# Reading the interface between a minibinder and a YCII-related protein

The target was a YCII-related domain-containing protein from Pseudomonadota, possibly a single domain of it: MQKYVLVYRGHPDFENREEGANHMEAWRAWSAGLGDHMVDPGMPVSAVHRINPNRSVTAGDPSDPLAGVTIIQAESMEQAVELASKCPHLDAGGSMEVAEAMDMEM

The starting design was an 83-residue minibinder: SIEELVREVDRVAREAGAGAAFPFFFGYFKYRISDKGSVSVEVLIEYLEVILEFLEEDVKDPEALEKLKKLINELIEELRENN

The predicted pose of the binder on its target:
């Protein structure tokens, strides 16, 4: 199977405890349901810094912040997108990018 | 301090091998407190209470589980006192 990088953007809001609890349950179900498709559960991130070509450092985009990265595997980009499209991050107002990992040949 | 408690929660959860749900959900909380005044203290506490509700499912080590529960409750109390 080919590896795909899932990039999470945005940080969801919840109006109440019930919505938060439902979201956490959905995360557990989705991540468990990936089974062998999960390669690296990854990590959430914060405090993004951009290093520009002139080596200056600026903040990341606050309107669409990078929130985390996960690595999965799938038979195709279509399957990878289908798996990612079920992620609860999208239900809470976040967005995702799916990038095909390039193989490093020797 | 709140920052110190957050770092301790991250450290203990990572060492215990917490599942994906906990780190990403705690990440939502951390983002909200790092960005000044984006949500109320009551909302911040609700994120933490949700975590407490599901913590036993994500953390298998009994010693780590109890330590995380203690740290998260201390974080809730700190938020209430500094409101």
């Amino acid at each position: 199977m080919q590896k795909y990088v899932l990039v999470y953007r945005g940080h969801p809001d919840f109006e109440n405890r019930e919505e938060g609890a439902n979201h956490m349950e959905a995360w557990r179900a989705w991540s468990a349901g990936l089974g062998d498709h999960m390669v690296d559960p990854g990590m959430p991130v914060s405090a993004v810094h951009r290093i520009n070509p002139n080596r200056s450092v600026t903040a990341g985009d606050p309107s669409d912040p990078l929130a985390g990265v996960t690595i999965i595997q799938a038979e195709s980009m279509e399957q990878a997108v289908e798996l990612a499209s079920k992620c609860p991050h999208l239900d809470a107002g976040g967005s995702m990018e799916v990038a095909e990992a390039m193989d490093m040949e020797m | 301090s709140i920052e110190e408690l957050v770092r301790e929660v991250d450290r203990v959860a990572r060492e215990a091998g917490a599942g994906a749900a906990f780190p990403f959900f705690f990440g939502y909380f951390k983002y909200r407190i790092s960005d000044k005044g984006s949500v109320s203290v009551e909302v911040l506490i609700e994120y933490l209470e949700v975590i407490l509700e599901f913590l036993e499912e994500d953390v298998k080590d009994p010693e780590a589980l109890e330590k995380l529960k203690k740290l998260i409750n201390e974080l809730i109390e700190e938020l209430r006192e500094n409101n």

The site on the target combined a helical stretch from R17 to S31, a loop from H11 to N16, and a second loop that included P41 to P44. Strand residues Y8 and G68 to T70, along with the helical H89, completed it. All structures and outcomes below came from computational prediction, and none was measured. Each design was made from the reference, meaning the top-ranked sequence up to that point, and was compared with it. Swaps always refer to the binder.

## Helices 2 and 3 across the site

The first design, A20Q+V43K, ranked better than the starting sequence, which could not be placed reliably on the target. Q20, in binder helix 2, now lay against the target's W27, S31 and P41 and formed hydrogen bonds to T70 and the P41 backbone. K43, in helix 3, made a salt bridge with target D13 and a hydrogen bond to the F14 backbone. Alanine and valine side chains can do neither, so the new polar groups may have helped fix the binder's orientation, although their contributions could not be separated. This design became the reference.

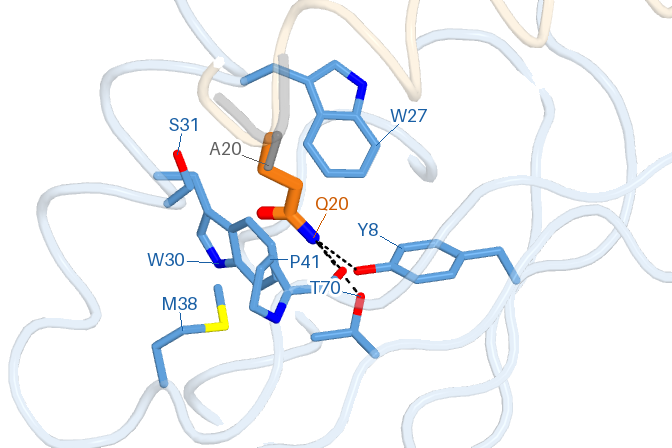
A20Q, with the old side chain in gray, the new one in orange, and target residues including W27, S31, P41 and T70 in blue. Each close-up shows one of several predicted models, with close polar atoms joined by dashes; the text goes by what most predictions agree on, which may be fewer bonds.

R32F was predicted to destabilize the complex. From helix 2, R32 had rested on target H11 and donated hydrogen bonds to the backbone of H11 and P12. With phenylalanine there, the binding arrangement became uncertain again. A loop's exposed carbonyls suit a hydrogen-bond donor, which a phenyl ring lacks. R32 stayed.

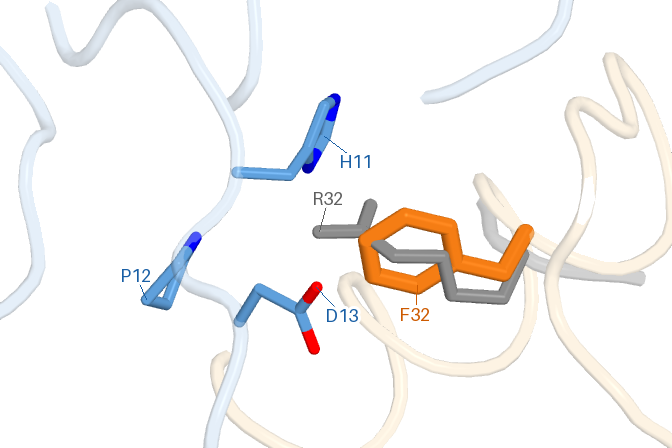
R32F beside target residues H11, P12 and D13.

D58M outperformed the reference in silico. D58, in helix 3, had formed a salt bridge with target R28, whereas methionine lay against both R28 and M24. Elsewhere, binder Y28 lost a hydrogen bond to target H89. An arginine has a hydrocarbon stem as well as a charged tip, and covering that stem together with a neighboring methionine was apparently worth more than an ion pair. M58 was carried forward.

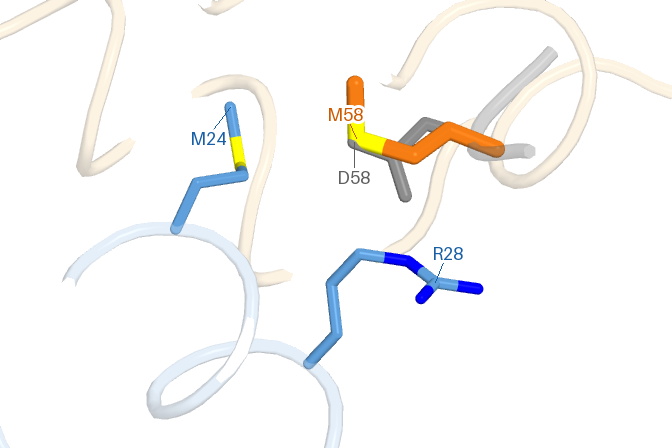
D58M with the target's M24 and R28.

R32H ranked worse. In the current reference, R32 touched target H11 and D13, bonded to the backbone of H11 and P12, and also made a salt bridge with D13. Histidine kept only the bond to P12, and a new bond from binder Y47 to the same residue's backbone did not compensate. Shorter and usually neutral, histidine probably could not span the loop as arginine had. The swap was dropped.

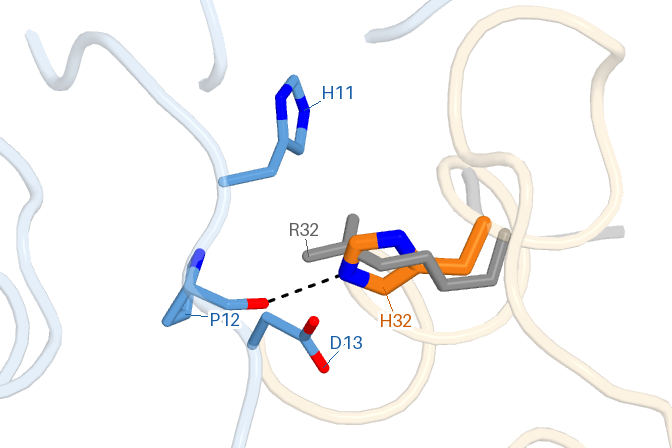
R32H next to H11, P12 and D13 of the target.

Q20P+R32M was expected to reduce affinity sharply, and the predicted placement of the binder became unreliable. In the reference, Q20 bonded to target Y8, S31, T70 and the P41 backbone, while R32 held the loop from H11 to D13. Proline has no side-chain amide, and methionine offers some of arginine's length without its charge or donors. Removing both polar anchors plausibly explained the result, but the share of each was unknown. Neither swap was kept.

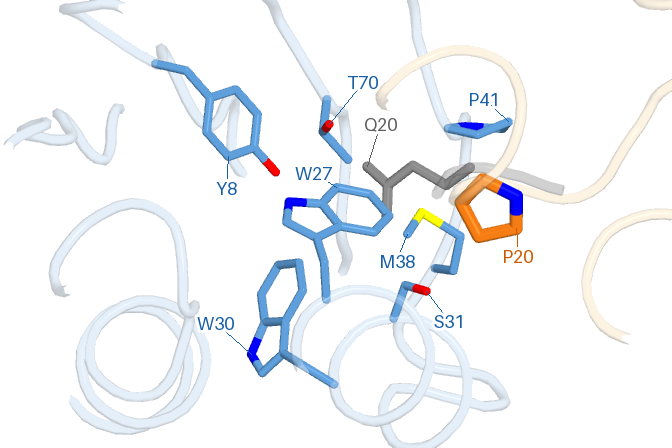
Q20P among target residues including Y8, W27, S31, P41 and T70.

## The rim near target P44 and R17

P23M+E46N was predicted to bind far more tightly. The direct contacts hardly explained this: position 23 leaned on target P44 before and after, and position 46 went from grazing E15, N16 and R17 to grazing only the last two. Elsewhere, binder V50 settled against target R17, binder Y28 exchanged a hydrogen bond to H23 for one to H89, and K43 lost its bond to the F14 backbone.

Replacing a proline may have regularized helix 2, and removing a negative charge near target E15 may have eased repulsion. Either could have mattered, and the pair entered the new reference together.

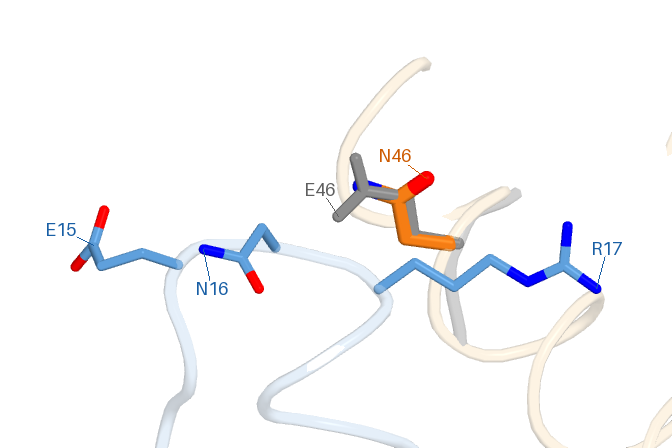
E46N alongside the target's E15, N16 and R17.

F24Y+E49L underperformed in silico. Binder F24 sat among target Y8, W27, M43, P44 and G68. Tyrosine retained those contacts and added a hydrogen bond to the V69 backbone, while binder Y28 regained its bond to H23. In helix 3, L49 preserved the contact and backbone hydrogen bond with target R17 but lacked the glutamate's salt bridge. The lost ion pair, or the cost of burying a hydroxyl, may have outweighed the added bonds. The reference stood.

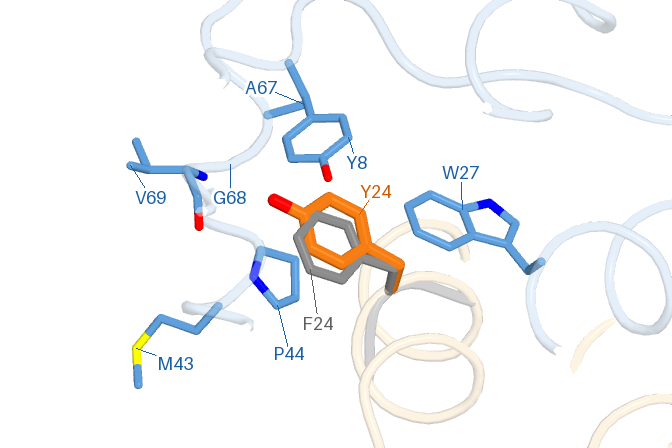
F24Y surrounded by target residues including Y8, W27, M43, P44 and V69.

## A binder loop and the surface around target M24

D35N+V39I left the ranking essentially unchanged. Both positions lay in a binder loop and made no persistent contact with the target, with either the old or the new side chains. Binder Y28 lost its contact with target H23 at no evident cost. The swaps were not adopted.

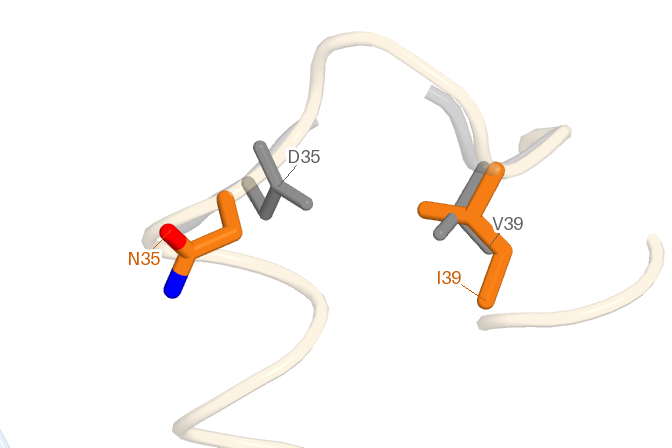
D35N+V39I, with no target residue near enough to be drawn.

With A21P+I51L, predicted affinity stayed about level. A21 in helix 2 touched target W27 and R28, and proline added S31, which binder Q20 ceased to lean on. Position 51 in helix 3 only brushed target M24 as either isoleucine or leucine. Binder V50 lost its contact with target R17 and E49 lost its backbone bond there, without a clear penalty. Proline is often tolerated near the beginning of a helix, which may explain its acceptance here. The reference did not change.

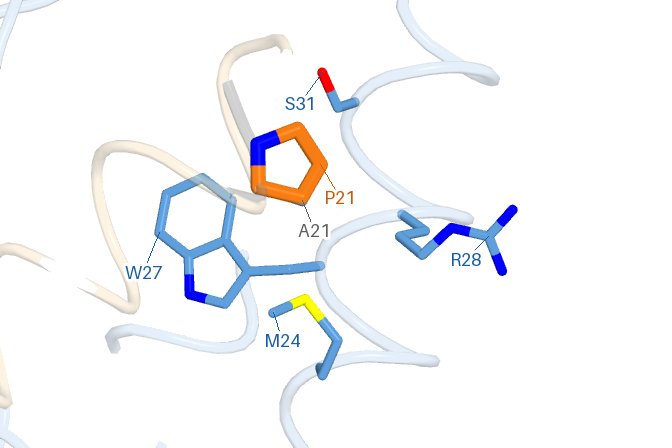
A21P facing M24, W27, R28 and S31 of the target.

## The edge from target D13 to H23

N46F+E49N was predicted to bind more weakly. Phenylalanine lay more fully against target N16 and R17 than asparagine had, and binder K43 recovered its bond to the F14 backbone. However, N49 could not maintain the salt bridge to R17, and binder V50 lost contact with that arginine. Both designs that replaced E49 had now fallen behind, suggesting that its charge was useful, though each carried a second swap. N46 and E49 remained.

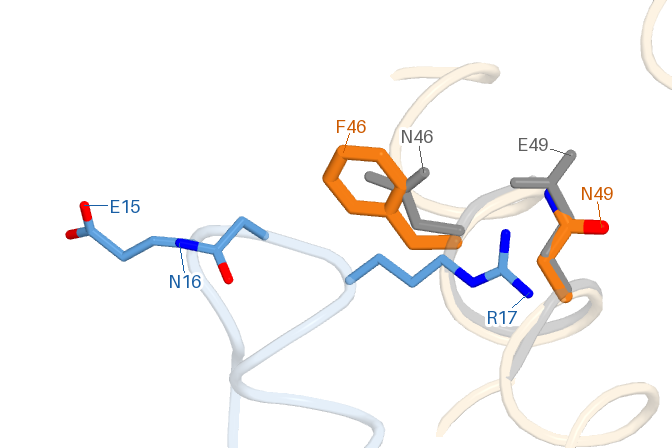
N46F+E49N near target E15, N16 and R17.

F25G+Y47F ranked far worse. From helix 2, F25 had covered target F14, G20, H23 and M24, whereas glycine only skimmed M24. In helix 3, F47 still touched target F14 but had no hydroxyl to bond with D13. Binder Y28 also lost its contact with H23 and its hydrogen bond to W27, and R32 lost its salt bridge. Binder Y31 gained only a contact with target S46. Deleting a ring probably left a cavity, and glycine tends to loosen helices, but the missing hydroxyl may also have contributed. Both swaps were discarded.

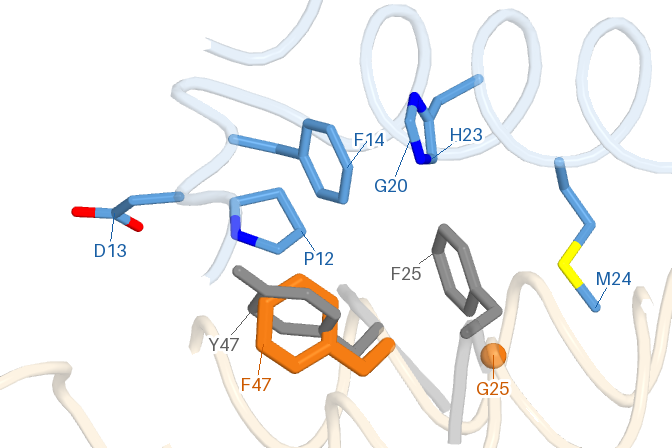
F25G+Y47F with target residues including D13, F14, G20, H23 and M24.

## The binder's periphery

E56D+L65R performed much like the reference in silico. Position 56 in helix 3 and position 65 in helix 4 had no lasting target contacts before or after, so even a new charge had little opportunity to matter. The contact between binder Y28 and target H23 disappeared again. Nothing was carried forward.

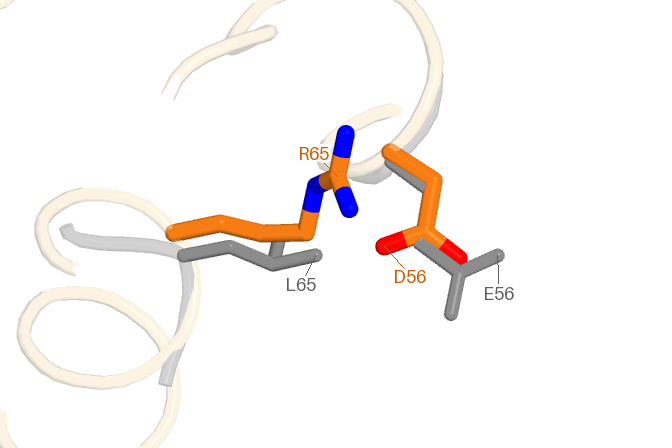
E56D+L65R, with no target residue within drawing range.

V12I+V39I also had no appreciable effect on the predicted stability of the complex. Position 12 in helix 1 stayed clear of the target, and I39 in the loop just reached target D13. Binder R32 and K43 both lost their salt bridges to D13, K43 paired with target E15 instead, and binder Y28 lost its contact with H23. Charge pairing along this acidic loop therefore seemed adjustable, and R32's backbone bonds may have mattered more than its salt bridge. The reference was retained.

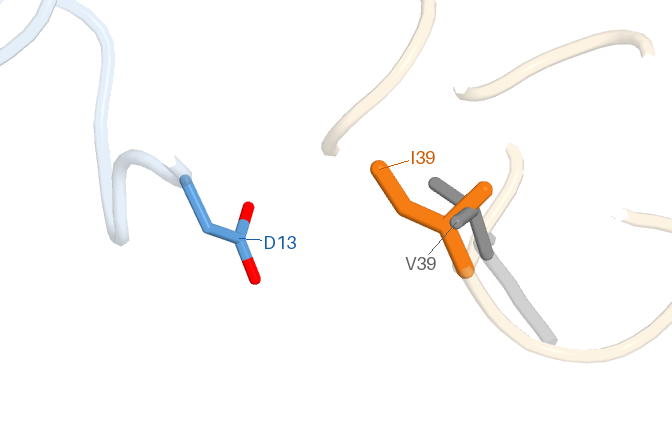
V39I beside the target's D13.

## The surfaces around target W27

F24W+K43Q was predicted to destabilize the complex severely. Tryptophan kept the target neighbors of F24 and added P41, G42 and V69. Glutamine at 43 gave up the salt bridge and only grazed target D13 and F14. Binder Y47 gained a bond to the P12 backbone, but Q20 lost its contact with S31, Y28 its contact with H23, and E49 its salt bridge with R17. The larger ring may have shifted the binder, although the lost positive charge could also have been responsible. F24 and K43 stayed.

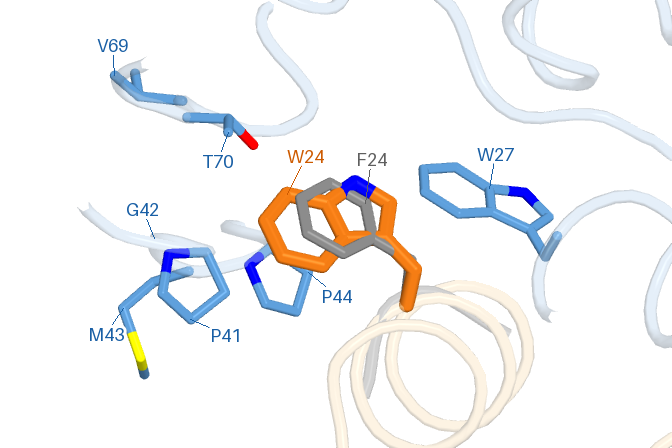
F24W amid target residues including W27, P41, M43, P44 and V69.

A21P on its own ranked about level with the reference. As before, proline added target S31 to alanine's contacts with W27 and R28, while binder Q20 stopped leaning on S31. One contact had in effect replaced another, and alanine was kept.

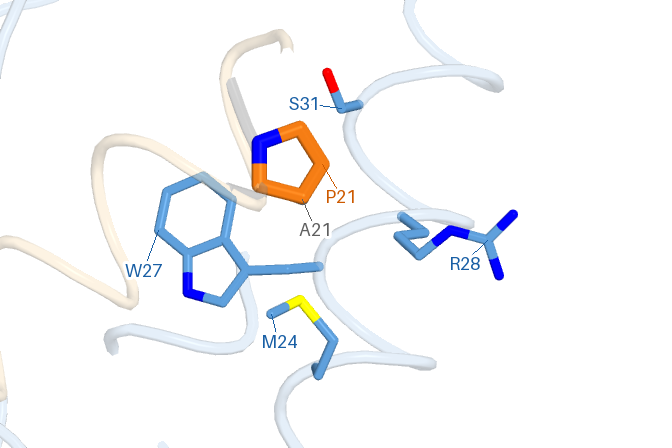
A21P alone, with target M24, W27, R28 and S31.

A21Q+Y28L was expected to lower affinity greatly. Binder Y28 had nestled against target H11, P12, H23 and H89, with hydrogen bonds to W27 and H89. Leucine reached only P12. Q21 kept its contact with R28 but lost W27, and neighboring Q20 lost its contacts with W27 and S31 and its bond to T70. New contacts from binder K43 to target E15 and from N46 to N16 did not make up for this. Leucine probably underfilled the tyrosine's site, while glutamine may have crowded position 21. The pair was rejected.

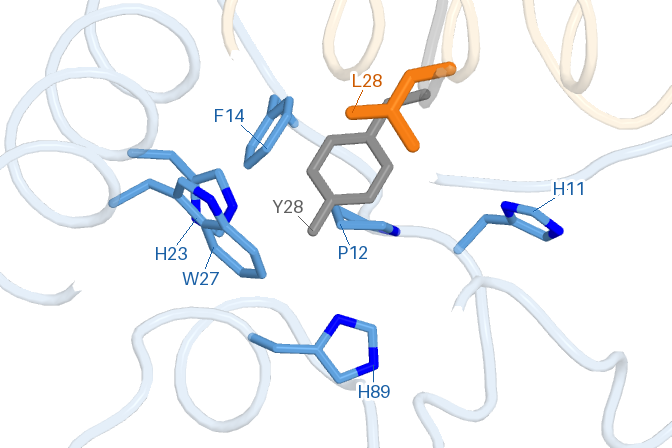
Y28L among target residues including H11, P12, H23, W27 and H89.

## The whole interface

The best design overall carried A20Q+P23M+V43K+E46N+D58M. It ranked far better than the start and had a confidently predicted interface.

Its sequence was: SIEELVREVDRVAREAGAGQAFMFFFGYFKYRISDKGSVSVEKLINYLEVILEFLEEMVKDPEALEKLKKLINELIEELRENN

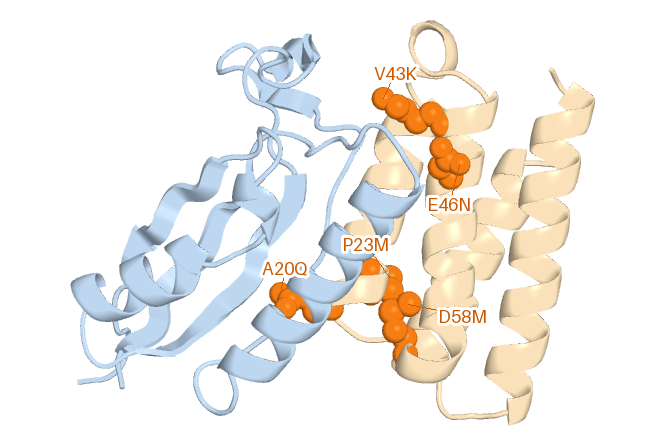
The final complex, with the target in pale blue, the binder in pale orange, and the side chains that differ from the start as orange spheres.

The predictions favored an aromatic face on binder helix 2, flanked by polar anchors. F24 occupied the hollow by target Y8, W27 and M43, F25 covered F14 and M24, and Y28 supplied a ring and a hydroxyl near W27 and H89. At one end, Q20 bonded to S31, T70 and the P41 backbone, with a compact residue at 21 and M23 resting on P44. At the other, position 32 favored a long hydrogen-bond donor, arginine, for the backbone of H11 and P12.

On helix 3, the favored arrangement placed K43 and Y47 by target D13, neutral N46 near the acidic loop, and E49 and E53 against R17. Nonpolar V50, F54 and M58 covered the surface around target M24, while E57 paired with R28.

The predictions argued against replacing R32. They also disfavored designs that enlarged F24, shrank F25 or Y28, put proline at 20 or neutralized E49, though these changes were tested only in pairs. Swaps away from the interface offered no predicted gain, and extra contacts were no guarantee of one when existing anchors were lost.